Biochemist: How does the starting nanobody sit on its target, a RuvC-like resolvase?

Target: MVHRRILAIDPGNIESAWVVLDADTRRPLAFAKERNEHLLDIISGTDDGPPADHYAIEMVASYGMPVGAEVFETCVWIGRFQQTIDHWSPSAPCDLVKRQPVRLHHCHSTKAKDSNVTQALVDRFAPGQPNKGKGTKAEPGWFHGFRADVWQAYALGVYIADTTSEETTRP

Starting nanobody: QLQLVESGGGLVQAGGSMRLSCAASGSISIDLMGWHRQAPGKQRELVAAILYEYYSYDDSVKGRFTISRDNTKNTVYLQMNSLKVEDTAVYYCARWTFTLSGVDEYWGQGTQVTVSS

Here is the predicted structure of the unmutated complex.
């Protein structure tokens, strides 16, 4: 079987963090935080095809309140990412996911902070590995090279993999 | 070509209320929609915008203006309350559709709003 890949995005108004992970193993395959224009190029794919079979983008909860200019610019980029996904990967799902369900999933608390989510990921995927599961240069860990908002993009990707019923609903 | 038709403008006394409407040809459900205004001798400025469930306002209108939309009628609204003379302008509906190269902009012809003291 072809391994399904998830591309998860933690968007920003200038740069976005993204992770491509294996949907079965949850192993991070590629990731960065970089300019939004470059992320459009990544979504557009290569000669080998699109980067993923399933896309997820984090949405900011507004709670019925207006958002500020920087958050609204982020929403414009989400629209651009979605359009690019739809154009190059029209059969691939693209989920827009708010932060609260992701935090509840990993930490069993809606009041969890980003650091709590990071620790939950380390506890799950890299128990006993040094440097928050990044390992060392000589012995790289599960999270080798992770920094900044890449953790949040990965948390979203794992949430999608865990809540998609591909293994639990098939004979 | 996509079309936008504004309505609802006119003359109103300061402190009054007015609702603008913008009817679009075709679905607006995934588009960025907004209202801009242009007072005489000034640059066109963003007043309010709506995308999905998110909306944003210029500071000068927060608490007084409300943007909303009805996707079944492909119509965007601007409810303007507590109007001030400074709100006098031509109000334009704008629509931005996402493309691979960015966004395409579409504008209505504008509707005059005049607030008298």
């Amino acid at each position: 079987m072809v391994h399904r890949r998830i591309l998860a995005i933690d968007p920003g108004n200038i740069e976005s963090a993204w992770v491509v992970l294996d949907a079965d193993t949850r192993r991070p395959l590629a990731f960065a935080k970089e300019r939004n224009e470059h992320l459009l190029d990544i979504i557009s794919g290569t000669d080998d095809g699109p980067p993923a079979d399933h896309y997820a983008i984090e949405m900011v909860a507004s709670y019925g309140m207006p958002v500020g200019a920087e958050v609204f610019e982020t929403c414009v980029w989400i629209g651009r990412f979605q359009q690019t996904i739809d154009h190059w990967s029209p059969s691939a799902p693209c989920d827009l996911v708010k932060r609260q369900p992701v935090r509840l999933h990993h930490c069993h608390s809606t009041k969890a902070k980003d650091s709590n989510v990071t620790q939950a990921l380390v506890d799950r995927f890299a128990p006993g590995q040094p440097n928050k599961g990044k390992g060392t240069k000589a012995e790289p860990g599960w999270f080798h090279g992770f920094r900044a908002d890449v953790w949040q993009a990965y948390a979203l990707g794992v949430y999608i993999a865990d809540t998609t019923s591909e293994e639990t609903t098939r004979p | 070509q996509l079309q936008l038709v504004e309505s609802g403008g006119g003359l109103v006394q300061a402190g009054g209320s007015m609702r603008l409407s913008c009817a679009a040809s075709g679905s607006i459900s995934i588009d960025l929609m907004g209202w801009h205004r242009q007072a005489p001798g000034k640059q066109r400025e963003l007043v309010a915008a709506i995308l999905y469930e998110y909306y944003s306002y210029d500071d000068s209108v927060k608490g007084r203006f409300t943007i909303s939309r009805d996707n079944t009628k492909n119509t965007v609204y601007l409810q303007m309350n507590s109007l001030k003379v400074e709100d006098t302008a031509v109000y334009y509906c704008a629509r931005w559709t996402f493309t691979l190269s960015g966004v395409d902009e579409y504008w209505g012809q504008g509707t005059q709003v005049t607030v008298s003291s």

Structural biologist: Its CDR2 covers the target's loop residues from M59 to V67 and the helix around F72, while CDR3 lies farther along, from V76 to H87. Numbering is sequential along each chain, not an antibody scheme. All structures and outcomes here are computed predictions, not experimental results. Each variant is built on the best nanobody so far, the parent sequence.

Biochemist: The nanobody's Y52 touches target M59 and hydrogen-bonds to Q82. Which should bind more tightly, Y52L or the parent sequence?

Structural biologist: The parent is predicted to. The variant has no reliable pose, so the cause is unclear.

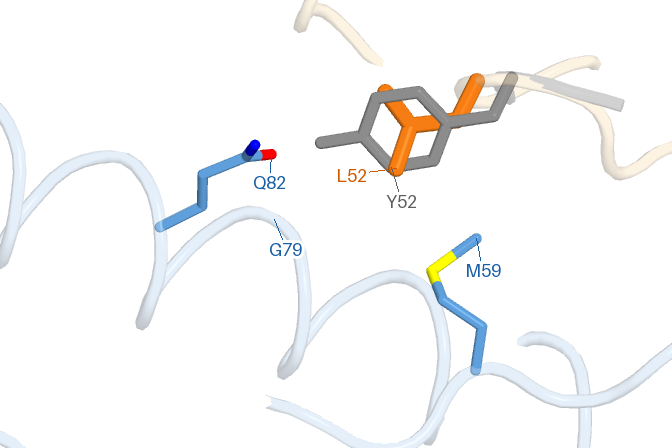
Y52L near target M59, G79 and Q82, with the old side chain gray, the new one orange and target residues blue. Throughout, dashed lines are the polar contacts of just the one model drawn; the description keeps to bonds found in a majority of the models.

Biochemist: Is Y52Q, at the same position, a downgrade?

Structural biologist: No, a predicted lateral move. The nanobody shifts, and glutamine only grazes target Q82 and L96. New packing by the nanobody's L32 and L46 may offset contacts lost by its L51 and Y54. Ties leave the parent in place.

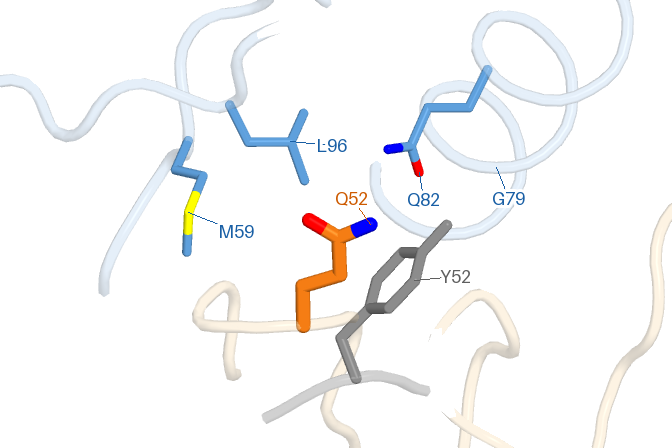
Y52Q near target M59, G79, Q82 and L96.

Biochemist: In CDR3, F98 rests against target V76, G79, R80 and Q83. Where does F98L land relative to the parent?

Structural biologist: Below it in predicted binding, with no dependable pose. Target G79 has no side chain, perhaps leaving a hollow that a flat ring covers better than leucine.

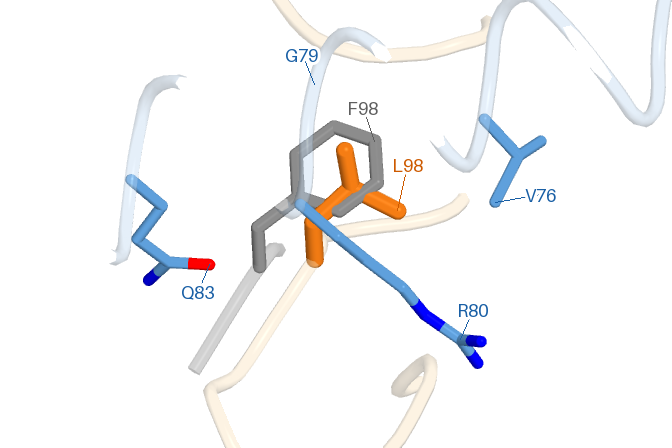
F98L near target V76, G79, R80 and Q83.

Biochemist: CDR2's Y54 touches target M59, V60, S62, V67, F72 and C75, and hydrogen-bonds to V60's backbone. True or false: Y54F would favor binding.

Structural biologist: False; predicted binding is about unchanged. Phenylalanine keeps target M59 and V60, and the nanobody's K62 and V103 gain contacts. The hydroxyl appears dispensable.

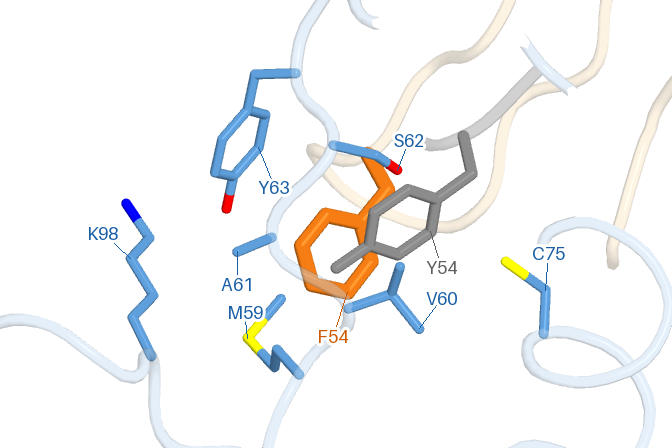
Y54F near target M59, V60, S62 and C75.

Biochemist: Y52G removes the side chain that meets target M59 and Q82. Is it a gain-of-binding variant?

Structural biologist: No, it is predicted to be neutral. Glycine makes no lasting contact, but the nanobody resettles, its L32, L46 and L51 finding new packing that may compensate.

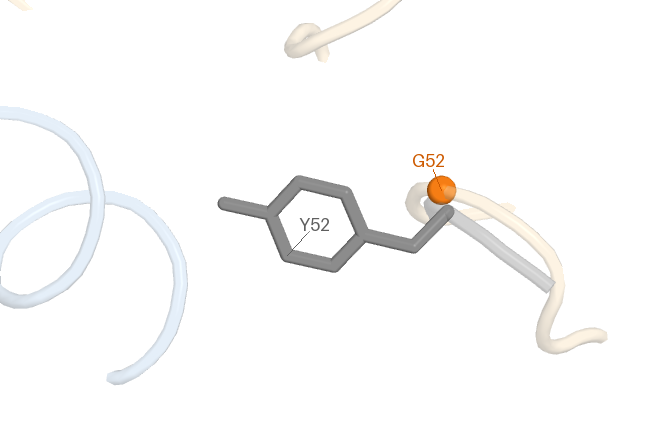
Y52G, with the old binder laid onto the new pose and no target residue close enough to draw.

Biochemist: And which binds more tightly, Y52E or the parent with its tyrosine?

Structural biologist: The parent, by prediction; the variant cannot be placed confidently. Since glycine is tolerated, glutamate and leucine probably introduce problems of their own.

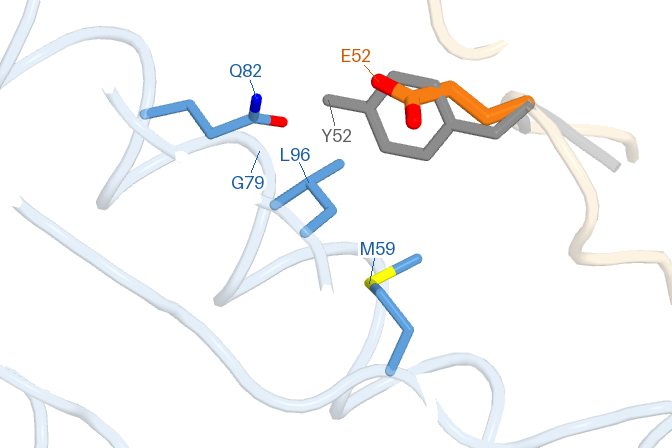
Y52E laid onto the earlier pose, near target M59, G79, Q82 and L96.

Biochemist: CDR2's Y55 touches target M65 and P66 and hydrogen-bonds to the backbone at G64 and V67. CDR3's L100 meets target T84 and H87. Is Y55W/L100K a downgrade?

Structural biologist: Yes, a predicted downgrade, without a reliable pose. The larger ring or the new charge could be responsible; their effects cannot be separated.

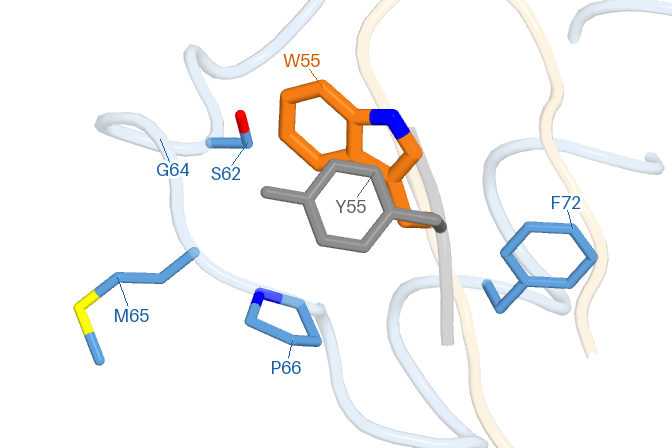
Y55W near target S62, G64, M65, P66 and F72.

Biochemist: CDR2's I50 only brushes target F72. Where does I50V land?

Structural biologist: On par in the predictions. Valine brushes it too, so the missing methyl group probably contributes little.

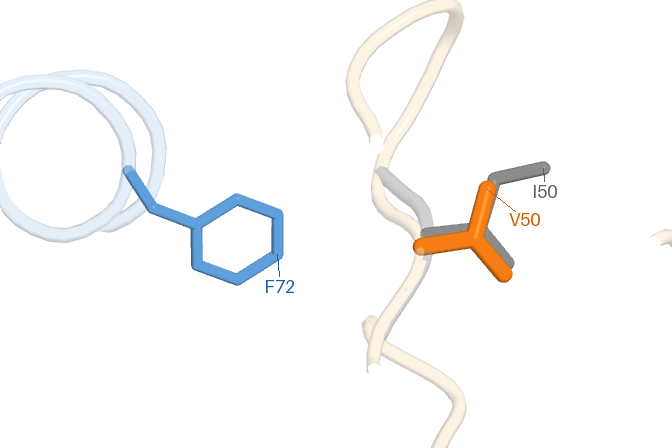
I50V near target F72.

Biochemist: CDR2's S56 lies against target F72. True or false: S56I would favor binding.

Structural biologist: True, by a large predicted margin, and this becomes the parent sequence. Isoleucine reaches target V67 and C75, a nonpolar patch that likely suits it better than serine. The pose shifts, bringing the nanobody's L32 onto target V76 and its L46 onto F72, while its Y52 loses a hydrogen bond and its E53 a salt bridge.

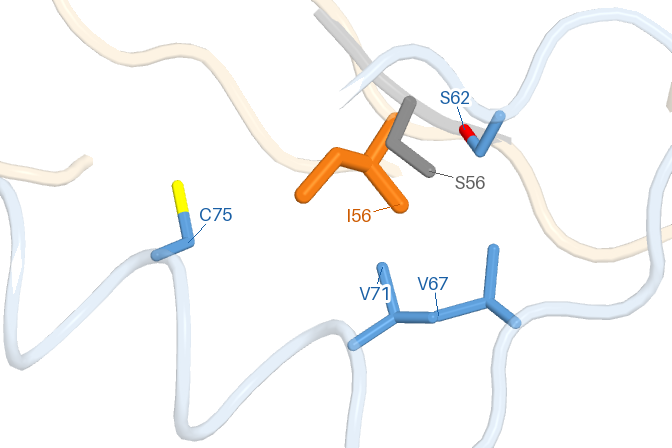
S56I near target S62, V67, V71 and C75, with the old binder laid onto the new pose.

Biochemist: CDR3's G102 scarcely reaches target R80. Does G102Y gain binding?

Structural biologist: No, it is predicted to lose binding. Tyrosine finds no steady partner; perhaps the loop needs glycine's flexibility or small size.

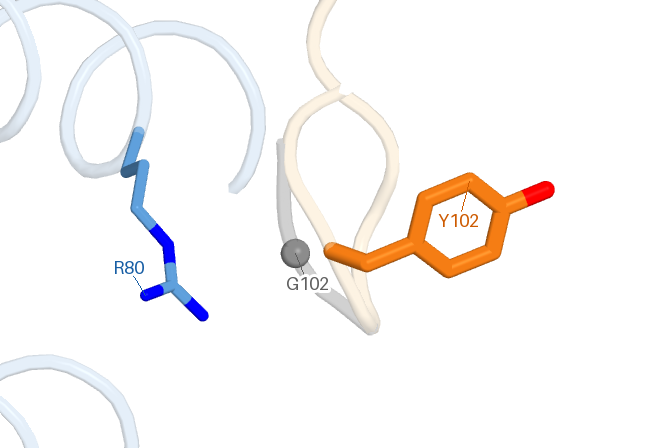
G102Y near target R80.

Biochemist: Compare G102I, replacing the same glycine, with the parent. Which binds more tightly?

Structural biologist: The parent is expected to. Isoleucine also finds no stable contact, although the backbone of the nanobody's S101 gains a hydrogen bond to target R80. Bulk here may disturb the loop.

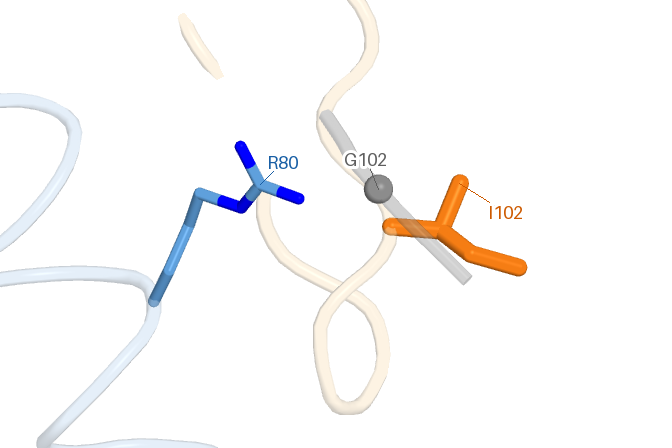
G102I near target R80.

Biochemist: The nanobody's Y54 now touches target M59, L96 and K98, hydrogen-bonding to L96's backbone. Is Y54I a downgrade?

Structural biologist: No, a large predicted upgrade, and it is carried forward. Isoleucine sits against target M59 and I78. A compact, branched side chain seems to fit these hydrophobic neighbors better than tyrosine, even without the hydrogen bond.

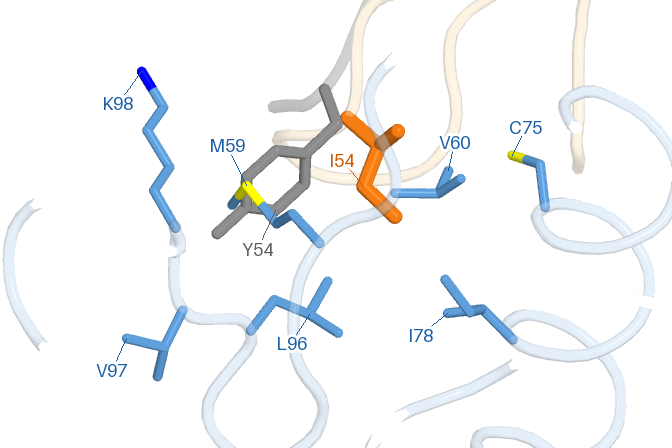
Y54I near target M59, I78, L96 and K98.

Biochemist: The nanobody's F98 still covers target V76, G79, R80 and Q83. Where does F98M land?

Structural biologist: Far below the parent in predicted binding, with no trustworthy pose. Methionine, like leucine, is hydrophobic, which suggests that the ring's shape matters too.

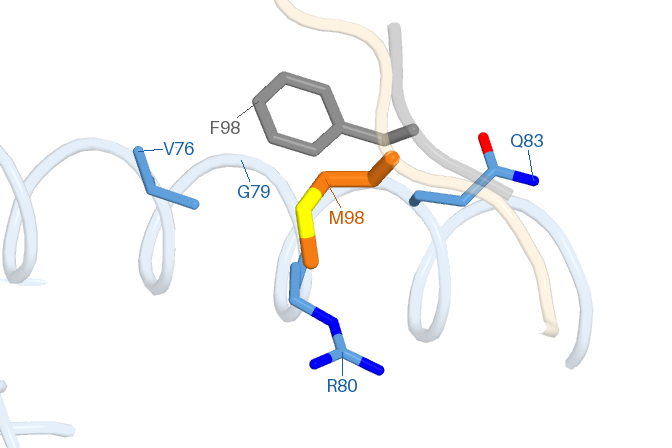
F98M laid onto the earlier pose, near target V76, G79, R80 and Q83.

Biochemist: CDR1's I30 has no steady contact, and CDR3's W96 leans on target F72. True or false: I30K/W96Y would favor binding.

Structural biologist: True, as predicted by the modelling, and both substitutions join the parent sequence. Lysine forms a salt bridge with target D86, tyrosine keeps the F72 contact, and the nanobody's Y52 regains its hydrogen bond to target Q82. The charge pairing may help, but neither substitution can be credited alone.

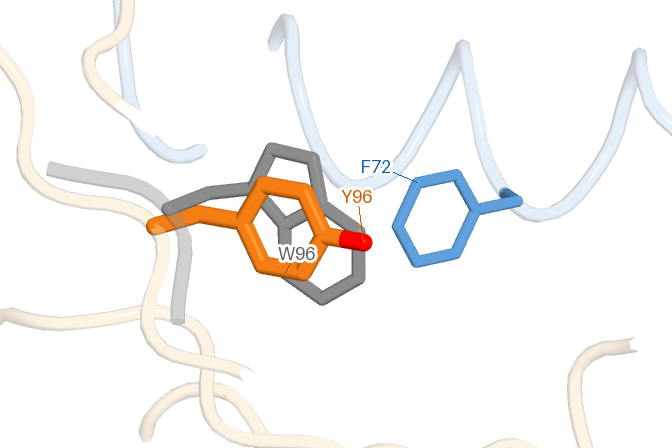
W96Y near target F72.

Biochemist: F98N puts an amide where the ring meets target V76, G79, R80 and Q83. Is it a gain-of-binding variant?

Structural biologist: No, predicted binding falls sharply. Asparagine touches only target G79 and R80, and the salt bridge to D86 disappears, though another forms to target K98. A small polar group probably cannot cover the helix as the ring does.

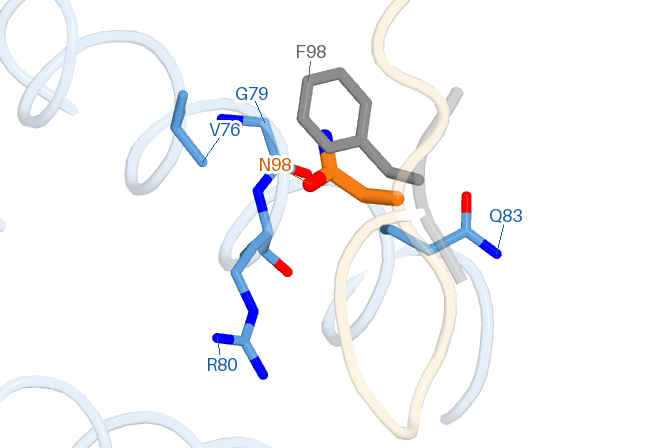
F98N near target V76, G79, R80 and Q83.

Biochemist: CDR2's L51 contacts target C75 and I78. Which binds more tightly, L51F or the parent?

Structural biologist: Neither; they are predicted to be equivalent, so leucine stays. The ring adds target M59, but gains and losses elsewhere, including loss of the salt bridge to D86, seem to cancel out.

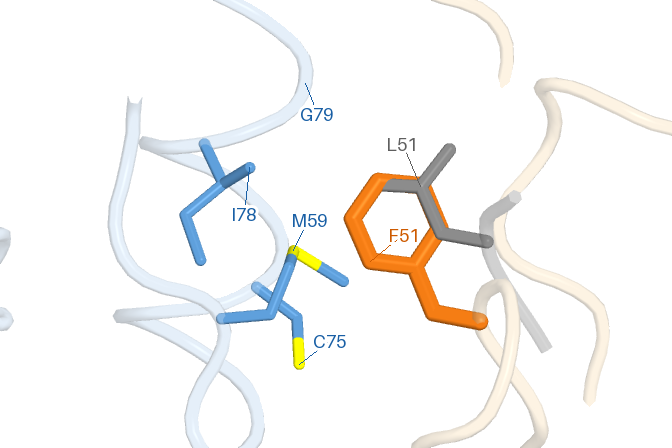
L51F near target M59, C75, I78 and G79.

Biochemist: CDR1's L32 nestles against target F72, C75 and V76. Is L32V a downgrade?

Structural biologist: Yes, a predicted one. Valine keeps only target F72, and the nanobody's L100 loses its hold on target Q83. The shorter side chain likely cannot span the patch.

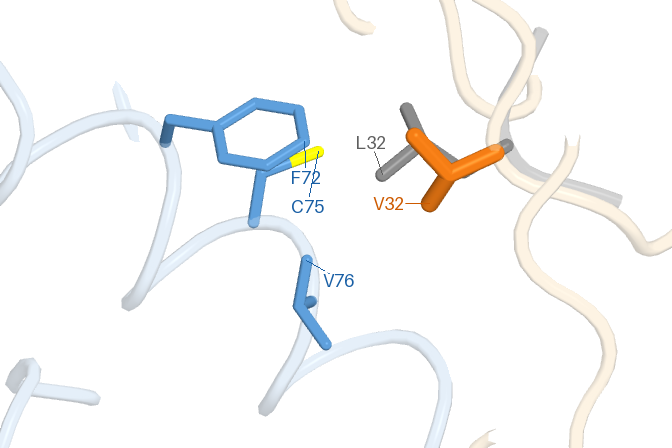
L32V near target F72, C75 and V76.

Biochemist: CDR2's A49 grazes target F72, while CDR3's L100 touches target Q83 and H87, its backbone hydrogen-bonding to Q83. Where does A49G/L100V land?

Structural biologist: Below the parent in the predictions. Glycine makes no steady contact, valine keeps only target H87, and the nanobody's Y52 also loses its hydrogen bond to target Q83. Shorter reach or a looser backbone could explain it, but the substitutions come together.

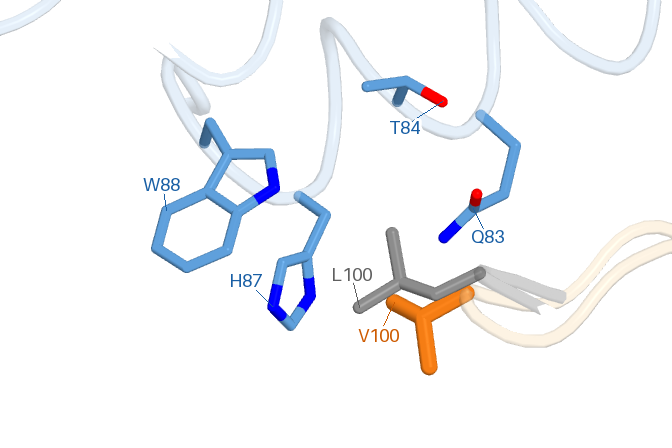
L100V near target Q83, T84, H87 and W88.

Biochemist: Which design ranks highest overall?

Structural biologist: The one carrying I30K/Y54I/S56I/W96Y. It is predicted to bind far better than the start, with a confidently modelled interface.

Its sequence: QLQLVESGGGLVQAGGSMRLSCAASGSISKDLMGWHRQAPGKQRELVAAILYEIYIYDDSVKGRFTISRDNTKNTVYLQMNSLKVEDTAVYYCARYTFTLSGVDEYWGQGTQVTVSS

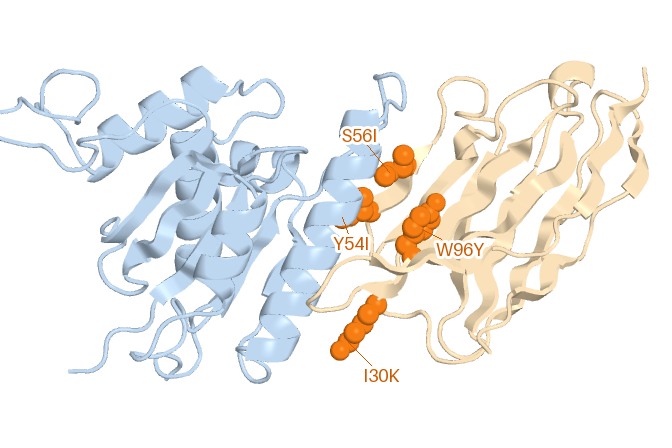
The final complex, with the target pale blue, the binder pale orange and side chains that differ from the start as orange spheres.

Biochemist: So what does this target want from a binder?

Structural biologist: The predictions favor well-fitted hydrophobic side chains along its helix and adjoining loop. The largest gains come from isoleucine at nanobody position 56, against target V67, V71 and C75, and at 54, against target M59 and I78. They also favor phenylalanine at 98, over target G79, and leucine's reach at 32. Lysine at 30, facing target D86, and tyrosine at 96 are supported only as a pair.

On the nanobody, position 50 tolerates valine, 51 phenylalanine, and 52 glutamine or glycine, each in the parent where it is tried. The predictions advise against leucine or glutamate at 52, giving up the ring at 98, shortening 32 or adding bulk at 102. Keeping leucine at 100 looks prudent, though both of its replacements come with a second substitution.